Side-chain requirements of a nanobody directed at fatty acid-binding protein

The site on fatty acid-binding protein posed a mixed chemical problem. Phenylalanine, methionine and valine side chains lay on helices among polar and positively charged residues, so a binder had to cover nonpolar surface without leaving the neighbouring polar groups deprived of water or other partners.

Target sequence: MSLKVDGFTSSIIFDVIRDGLNDPSQAKQKAESIKKANAIIVFNLKNKAGKTESWYLDLKNDGDVGKGNKSPKGDADIQLTLSDDHFQQLVEGKANAQRLFMTGKLKVKGNVMKAAAIEGILKNAQNNL

Starting nanobody sequence: DVQLVESGGGLVQPGGSLRLSCAASGFTSSILAMGWFRQAPGKEREFIGAIFSSSSNPWYAYSEKGRFTISRDNSKNTLYLQMNSLRPEDTAVYYCAARVRGGDDYESTLYWGQGTLVTVSS

The two are predicted to dock like this:
């Protein structure tokens, strides 16, 4: 039931996020993330082979993450499009969303104001690796 | 026409401070984010930091170590860069940039100012 997709090295982070969302000892952090984000986020990643894959992160309802371009509970409020390589750099703390957005490596469709929530989500996921 | 105009560059001694300004005018679409870049002689353009229009908190490139502060005056549509403890290696042309909302597909366009030269030398 892994959310990792072959050819998308960064995609393992979605399994880490799912594990964190399902961990009862992190229920406070989960509730805080939902409150701050209040959004359904879709990540569209493109790999070096030119293939595109999508994951959703639902931080608007009960906290859920999965494969697809929408949550079972609704459409995306924000879509983030970037390469697998750049997403990996975000996961590793070697890049940030504002730099990627300013340089055109991250495209945002929807409410750009909620893009700041991504940094907190990725930081939490890294702490659980 | 759309314009980003930097000002405040000049010659400054090592250890000194300088405040750069970037005035944005003529934009008909929403400015989504503004930021600062610099380009030293013989080097590629380097990201310094940026601020989303919806945020009070700027974000800085990995290596600035707190010497530079970005701020914005919304009433004047002006972005600032406060540079402290300047060193000769900070010598560069400093560029303001803006990401502006595109049409219905939510694409954005990057606009550049013409740059302002900062020289740090005794």
């Amino acid at each position: 039931m892994s959310l990792k997709v072959d050819g998308f090295t960064s995609s393992i982070i979605f399994d880490v996020i799912r594990d964190g969302l399902n961990d009862p000892s992190q229920a406070k952090q989960k509730a805080e993330s939902i409150k701050k984000a209040n959004a359904i986020i879709v990540f569209n990643l493109k790999n070096k082979a030119g293939k595109t894959e999508s994951w959703y992160l639902d931080l608007k309802n009960d906290g859920d993450v999965g494969k697809g371009n929408k949550s079972p509970k609704g459409d995306a409020d924000i879509q983030l499009t970037l390469s697998d390589d750049h997403f990996q750099q975000l996961v590793e703390g070697k890049a940030n969303a504002q730099r990627l957005f300013m340089t055109g490596k991250l495209k945002v469709k929807g409410n750009v104001m909620k893009a700041a929530a991504i940094e907190g989500i990725l930081k939490n996921a890294q702490n659980n690796l | 026409d759309v314009q980003l105009v930097e000002s405040g560059g000049g010659l400054v001694q090592p250890g000194g401070s300088l405040r750069l300004s970037c005035a944005a005018s003529g934009f008909t679409s929403s400015i989504l984010a503004m930021g600062w870049f610099r380009q030293a002689p013989g080097k590629e353009r380097e990201f310094i930091g940026a601020i989303f229009s919806s945020s009070s908190n700027p974000w800085y490139a990995y290596s600035e170590k707190g010497r530079f502060t970005i701020s914005r005056d919304n009433s004047k549509n002006t972005l600032y860069l406060q540079m402290n403890s300047l060193r000769p290696e900070d010598t560069a042309v400093y560029y303001c940039a803006a990401r502006v909302r595109g049409g219905d597909d939510y694409e954005s366009t990057l606009y550049w100012g013409q740059g302002t030269l900062v020289t740090v030398s005794s």

All structures and binding changes came from a model's assessment of each predicted interface, and none was measured. Residues were numbered sequentially along each chain, without an antibody numbering scheme. Each variant added a nanobody mutation to the baseline, the best design up to that point.

Isoleucine in place of Gly35 ranked worse than the starting design. This framework glycine had only grazed target Met102, and the variant could not be placed reliably on the target, suggesting too little room for a branched side chain.

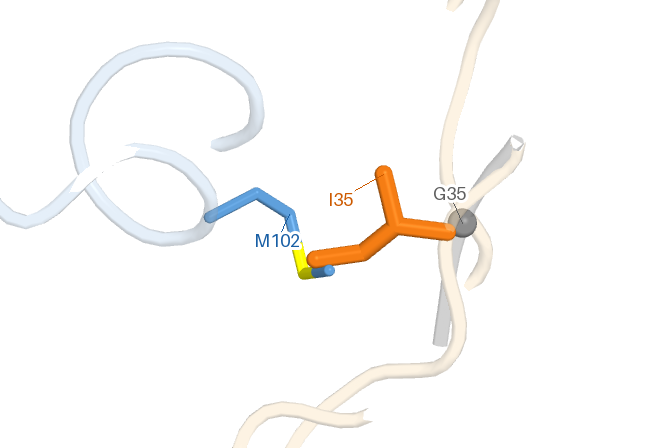
Isoleucine (orange) in place of Gly35 (gray), with target Met102 (blue) and the variant overlaid on the earlier pose. Throughout, dashed lines are the polar contacts of just the one model drawn; the text counts only contacts that most of the models share.

Valine in place of Arg99 lowered predicted affinity. The CDR3 arginine had hydrogen-bonded to the backbone of target Phe101 and lain against Phe101 and Met102. Valine's side chain could not donate that bond, a plausible reason why the modelled complex became uncertain.

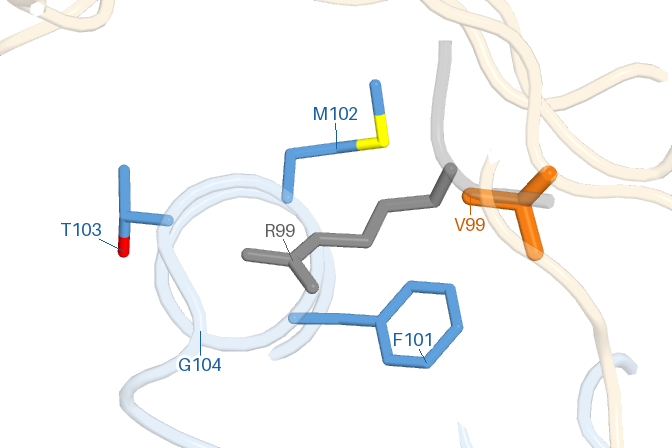
Valine in place of nanobody Arg99, with target Phe101, Met102, Thr103 and Gly104.

With serine in place of Asn57, computed binding was essentially unchanged. Both polar residues at this CDR2 position merely brushed target Gln98, and the baseline kept asparagine.

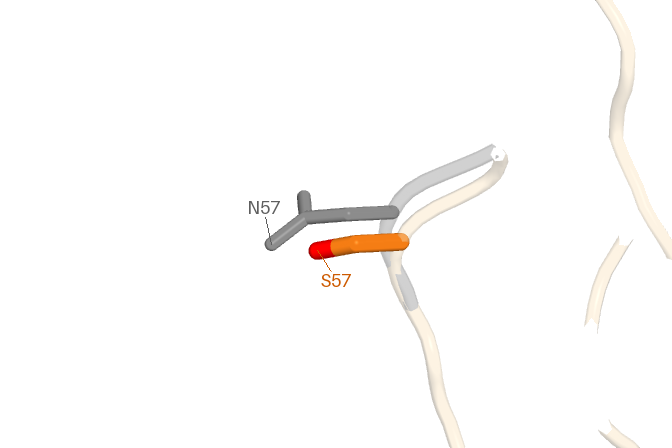
Serine in place of Asn57, with no target residue near enough to draw.

Methionine in place of Ser108 was predicted to impair binding. The CDR3 serine had made marginal contact with target Phe101. The longer side chain may have crowded this spot, but no dependable pose emerged to show it.

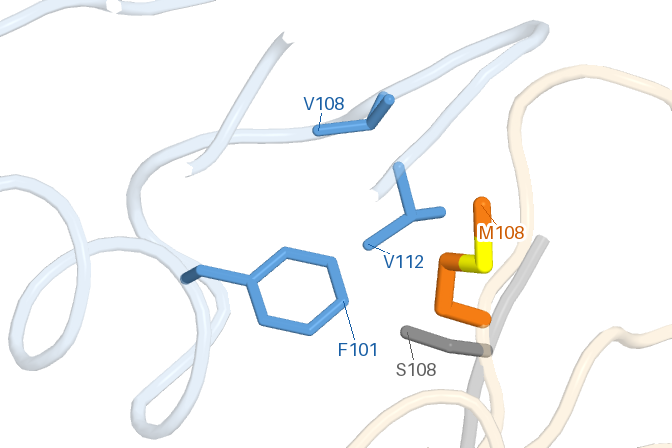
Methionine in place of Ser108, with target Phe101, Val108 and Val112.

Valine in place of Leu32 ranked about level with the baseline and was not retained. The smaller hydrophobic residue preserved the CDR1 packing against target Phe101 and Val112. A new salt bridge between nanobody Glu107 and target Lys107 brought no evident net benefit.

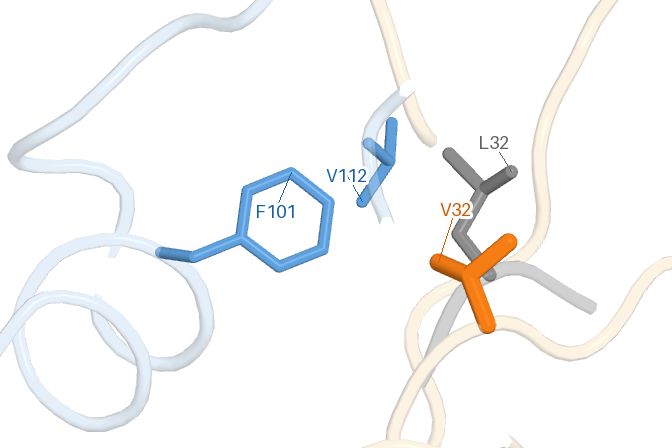
Valine in place of Leu32, with target Phe101 and Val112.

Lysine in place of Leu110 ranked lower. The CDR3 leucine had lightly touched target Met102, and the variant had no well-defined binding mode. A charge may have been poorly tolerated beside that nonpolar side chain.

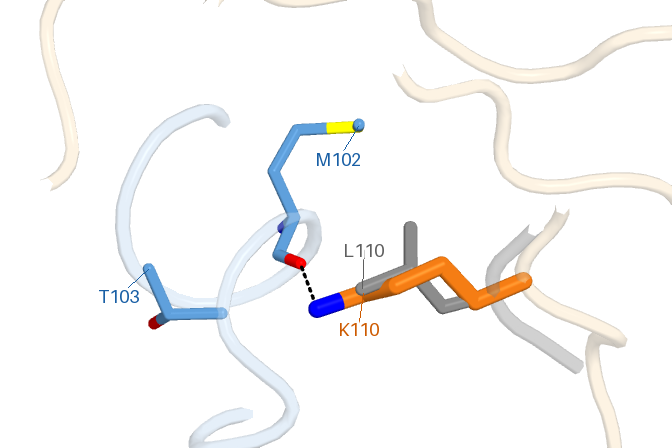
Lysine in place of Leu110, with target Met102 and Thr103.

With glycine in place of Ser54, computed binding went up, and this variant became the baseline. CDR2 packing against target Met113 dwindled to a light touch, while nanobody Tyr106 gained contact with target Lys107. Glycine's small size or backbone freedom may have let the nanobody settle more favorably.

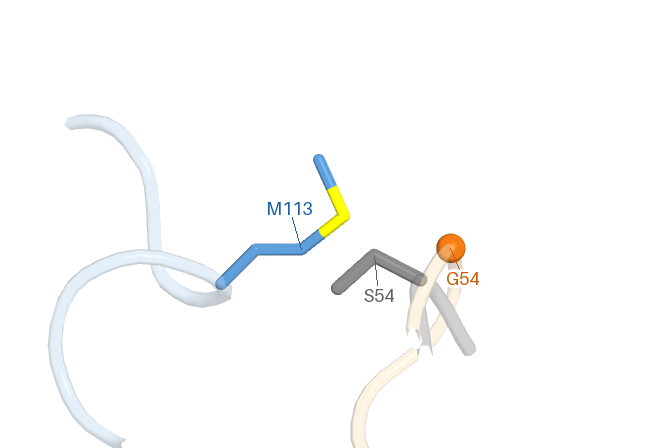
Glycine in place of Ser54, with target Met113.

Lysine in place of Ala50 ranked far worse than this new baseline. The CDR2 alanine had rested its methyl group on target Met102. A long, charged side chain probably suited neither the space nor its nonpolar character, and no reliable pose was found.

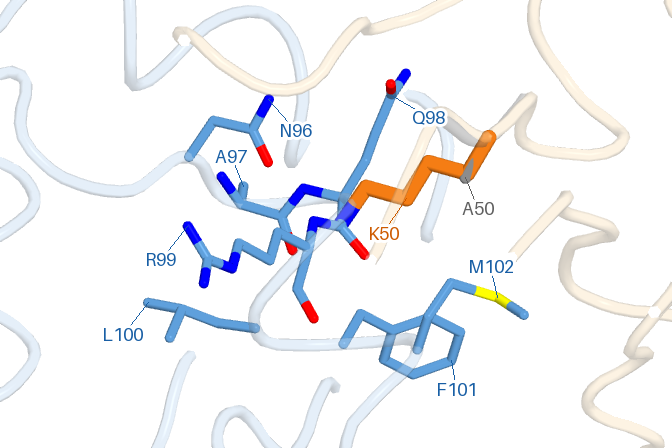
Lysine in place of Ala50, overlaid on the earlier pose, with target Asn96 through Met102.

With arginine in place of Phe52, predicted affinity was lower. This CDR2 ring had covered a largely nonpolar helical patch of target Ala97, Gln98, Phe101, Val112 and Ala115. The variant's placement was uncertain, perhaps because the patch offered no counter-charge for arginine.

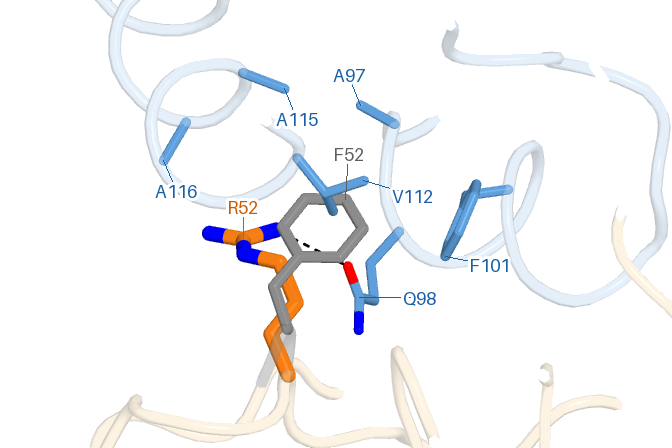
Arginine in place of Phe52, with target Ala97, Gln98, Phe101, Val112, Ala115 and Ala116.

Tyrosine in place of Ala50 sent computed binding sharply down. Whereas alanine had fitted against target Met102, tyrosine yielded no convincing complex. Since a neutral ring fared as poorly as lysine, bulk was the likely shared problem.

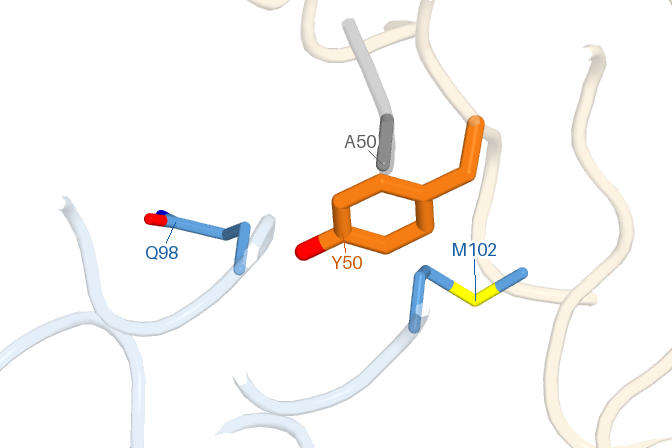
Tyrosine in place of Ala50, with target Gln98 and Met102.

Phenylalanine in place of Arg99 ranked far lower. In this baseline, the nanobody's arginine lay against target Phe101 and Met102 and hydrogen-bonded to the backbone of both. The variant lacked a dependable pose, suggesting that aromatic surface could not replace those bonds.

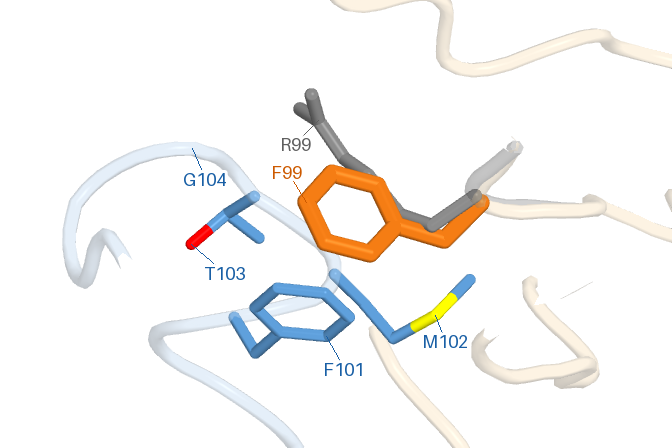
Phenylalanine in place of nanobody Arg99, overlaid on the earlier pose, with target Phe101 through Gly104.

Tryptophan in place of Phe52 was predicted to improve binding and joined Gly54 in the baseline. It contacted the same target residues, Ala97, Gln98, Phe101, Val112 and Ala115, and its larger ring may have covered them more fully. Elsewhere, nanobody Glu107 gained a salt bridge to target Lys107, while nanobody Trp59 lost its backbone hydrogen bond to target Gln98.

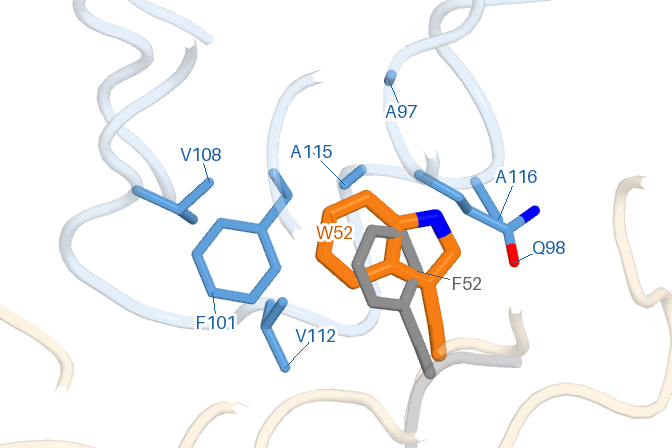
Tryptophan in place of Phe52, with target residues including Ala97, Gln98, Phe101, Val112 and Ala115.

Leucine in place of nanobody Ala97 ranked worse. Like alanine at this CDR3 position, it scarcely reached target Met102, and framework Phe37 lost its packing on that methionine. The added bulk apparently disturbed a neighbouring contact without replacing it.

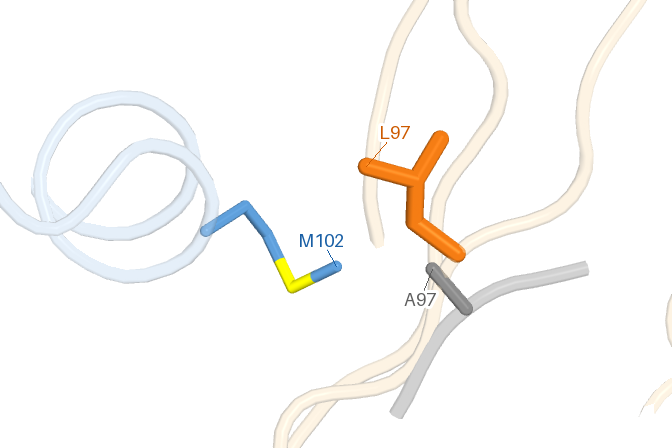
Leucine in place of nanobody Ala97, with target Met102.

With isoleucine in place of Arg99, predicted affinity was much lower. The complex could no longer be modelled with confidence. Like valine and phenylalanine, isoleucine lacked side-chain donors for the backbone of target Phe101 and Met102, strengthening the inference that the nanobody arginine's hydrogen bonds mattered.

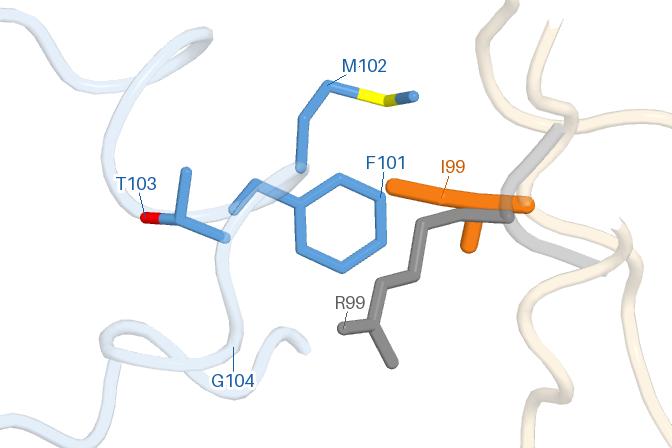
Isoleucine in place of nanobody Arg99, overlaid on the earlier pose, with target Phe101 through Gly104.

With isoleucine in place of nanobody Ala97, computed binding went down. Isoleucine did pack against target Met102, which alanine had only skimmed. However, nanobody Phe37 lost its packing on target Met102 and Thr103, and nanobody Ile51 lost a backbone hydrogen bond to target Gln98. Both enlargements of this alanine thus seemed to come at Phe37's expense.

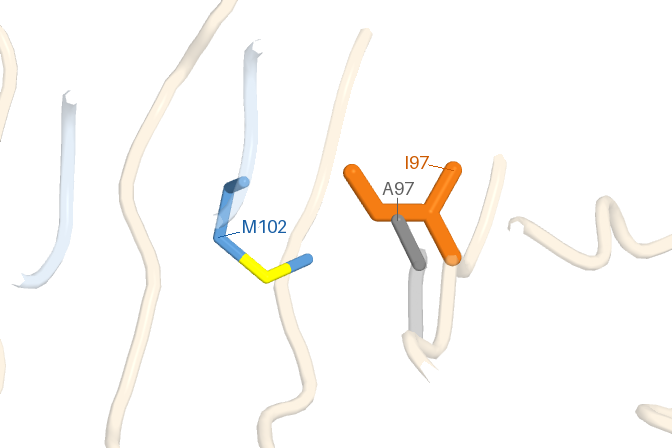
Isoleucine in place of nanobody Ala97, with target Met102.

Threonine in place of Ile51 left the ranking about the same and was not carried forward. This CDR2 position gave up its backbone hydrogen bond to target Gln98, keeping only a faint contact. Nanobody Trp59 regained its own backbone bond to that glutamine, possibly compensating.

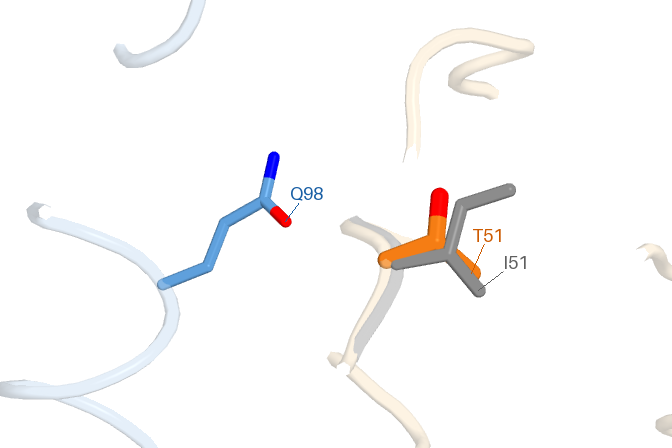
Threonine in place of Ile51, with target Gln98.

Serine in place of Tyr106 made little difference to predicted affinity, so tyrosine stayed. The CDR3 ring had leaned on Lys107 and Lys109 in a target strand, whereas serine packed only against Lys109. The Lys107 packing appeared dispensable in this baseline.

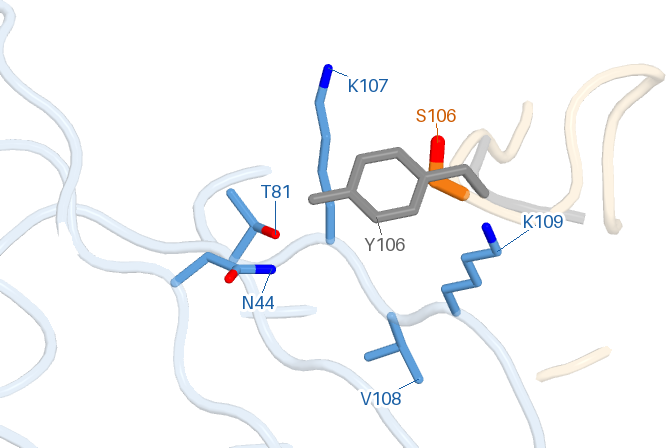
Serine in place of Tyr106, with target Asn44, Thr81, Lys107, Val108 and Lys109.

Proline in place of Trp59 ranked higher and was adopted. The CDR2 tryptophan had lain against target Asn96, Gln98 and Arg99, yet proline made no persistent target contact, and nanobody Ile51 lost its backbone hydrogen bond to target Gln98. These losses did not explain the gain, although a change in loop shape or binding angle was possible.

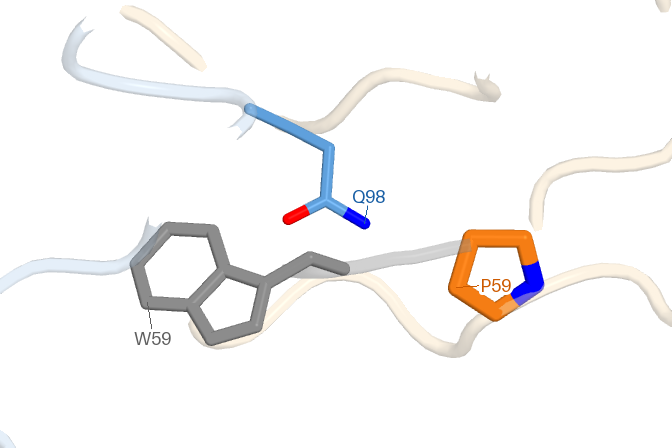
Proline in place of Trp59, with target Gln98 and the earlier nanobody overlaid on the new pose.

The best design overall combined Gly54, Trp52 and Pro59. It ranked far better than the starting nanobody, and its interface was predicted with moderate confidence.

Final nanobody sequence: DVQLVESGGGLVQPGGSLRLSCAASGFTSSILAMGWFRQAPGKEREFIGAIWSGSSNPPYAYSEKGRFTISRDNSKNTLYLQMNSLRPEDTAVYYCAARVRGGDDYESTLYWGQGTLVTVSS

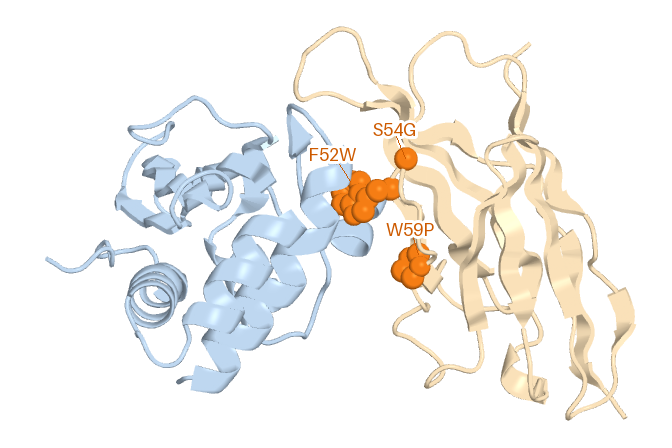
The whole final complex, with the target pale blue, the nanobody pale orange and side chains differing from the start as orange spheres.

The predictions favored a binder that surrounded target Phe101 and Met102 with nonpolar groups while hydrogen-bonding to their backbone through nanobody Arg99. A large aromatic residue at binder position 52, preferably tryptophan, suited the helical patch around target Phe101, Val112 and Ala115. Leucine or valine served at position 32, and nanobody Ala33, Phe37 and Phe47 supplied further packing, although they were never varied. Small residues were preferred at binder positions 35, 50 and 97, all near target Met102. Glycine at 54 and proline at 59 were favored despite making less direct contact. Nanobody Asp105 and Tyr106 met the target's strands at Lys109, and in the final design the tyrosine also hydrogen-bonded to target Asn44 and Gln79, though serine had done about as well in an earlier baseline.

The predictions argued against hydrophobic replacements for nanobody Arg99, added bulk at binder positions 35, 50, 97 and 108, and positive charge at positions 50, 52 and 110.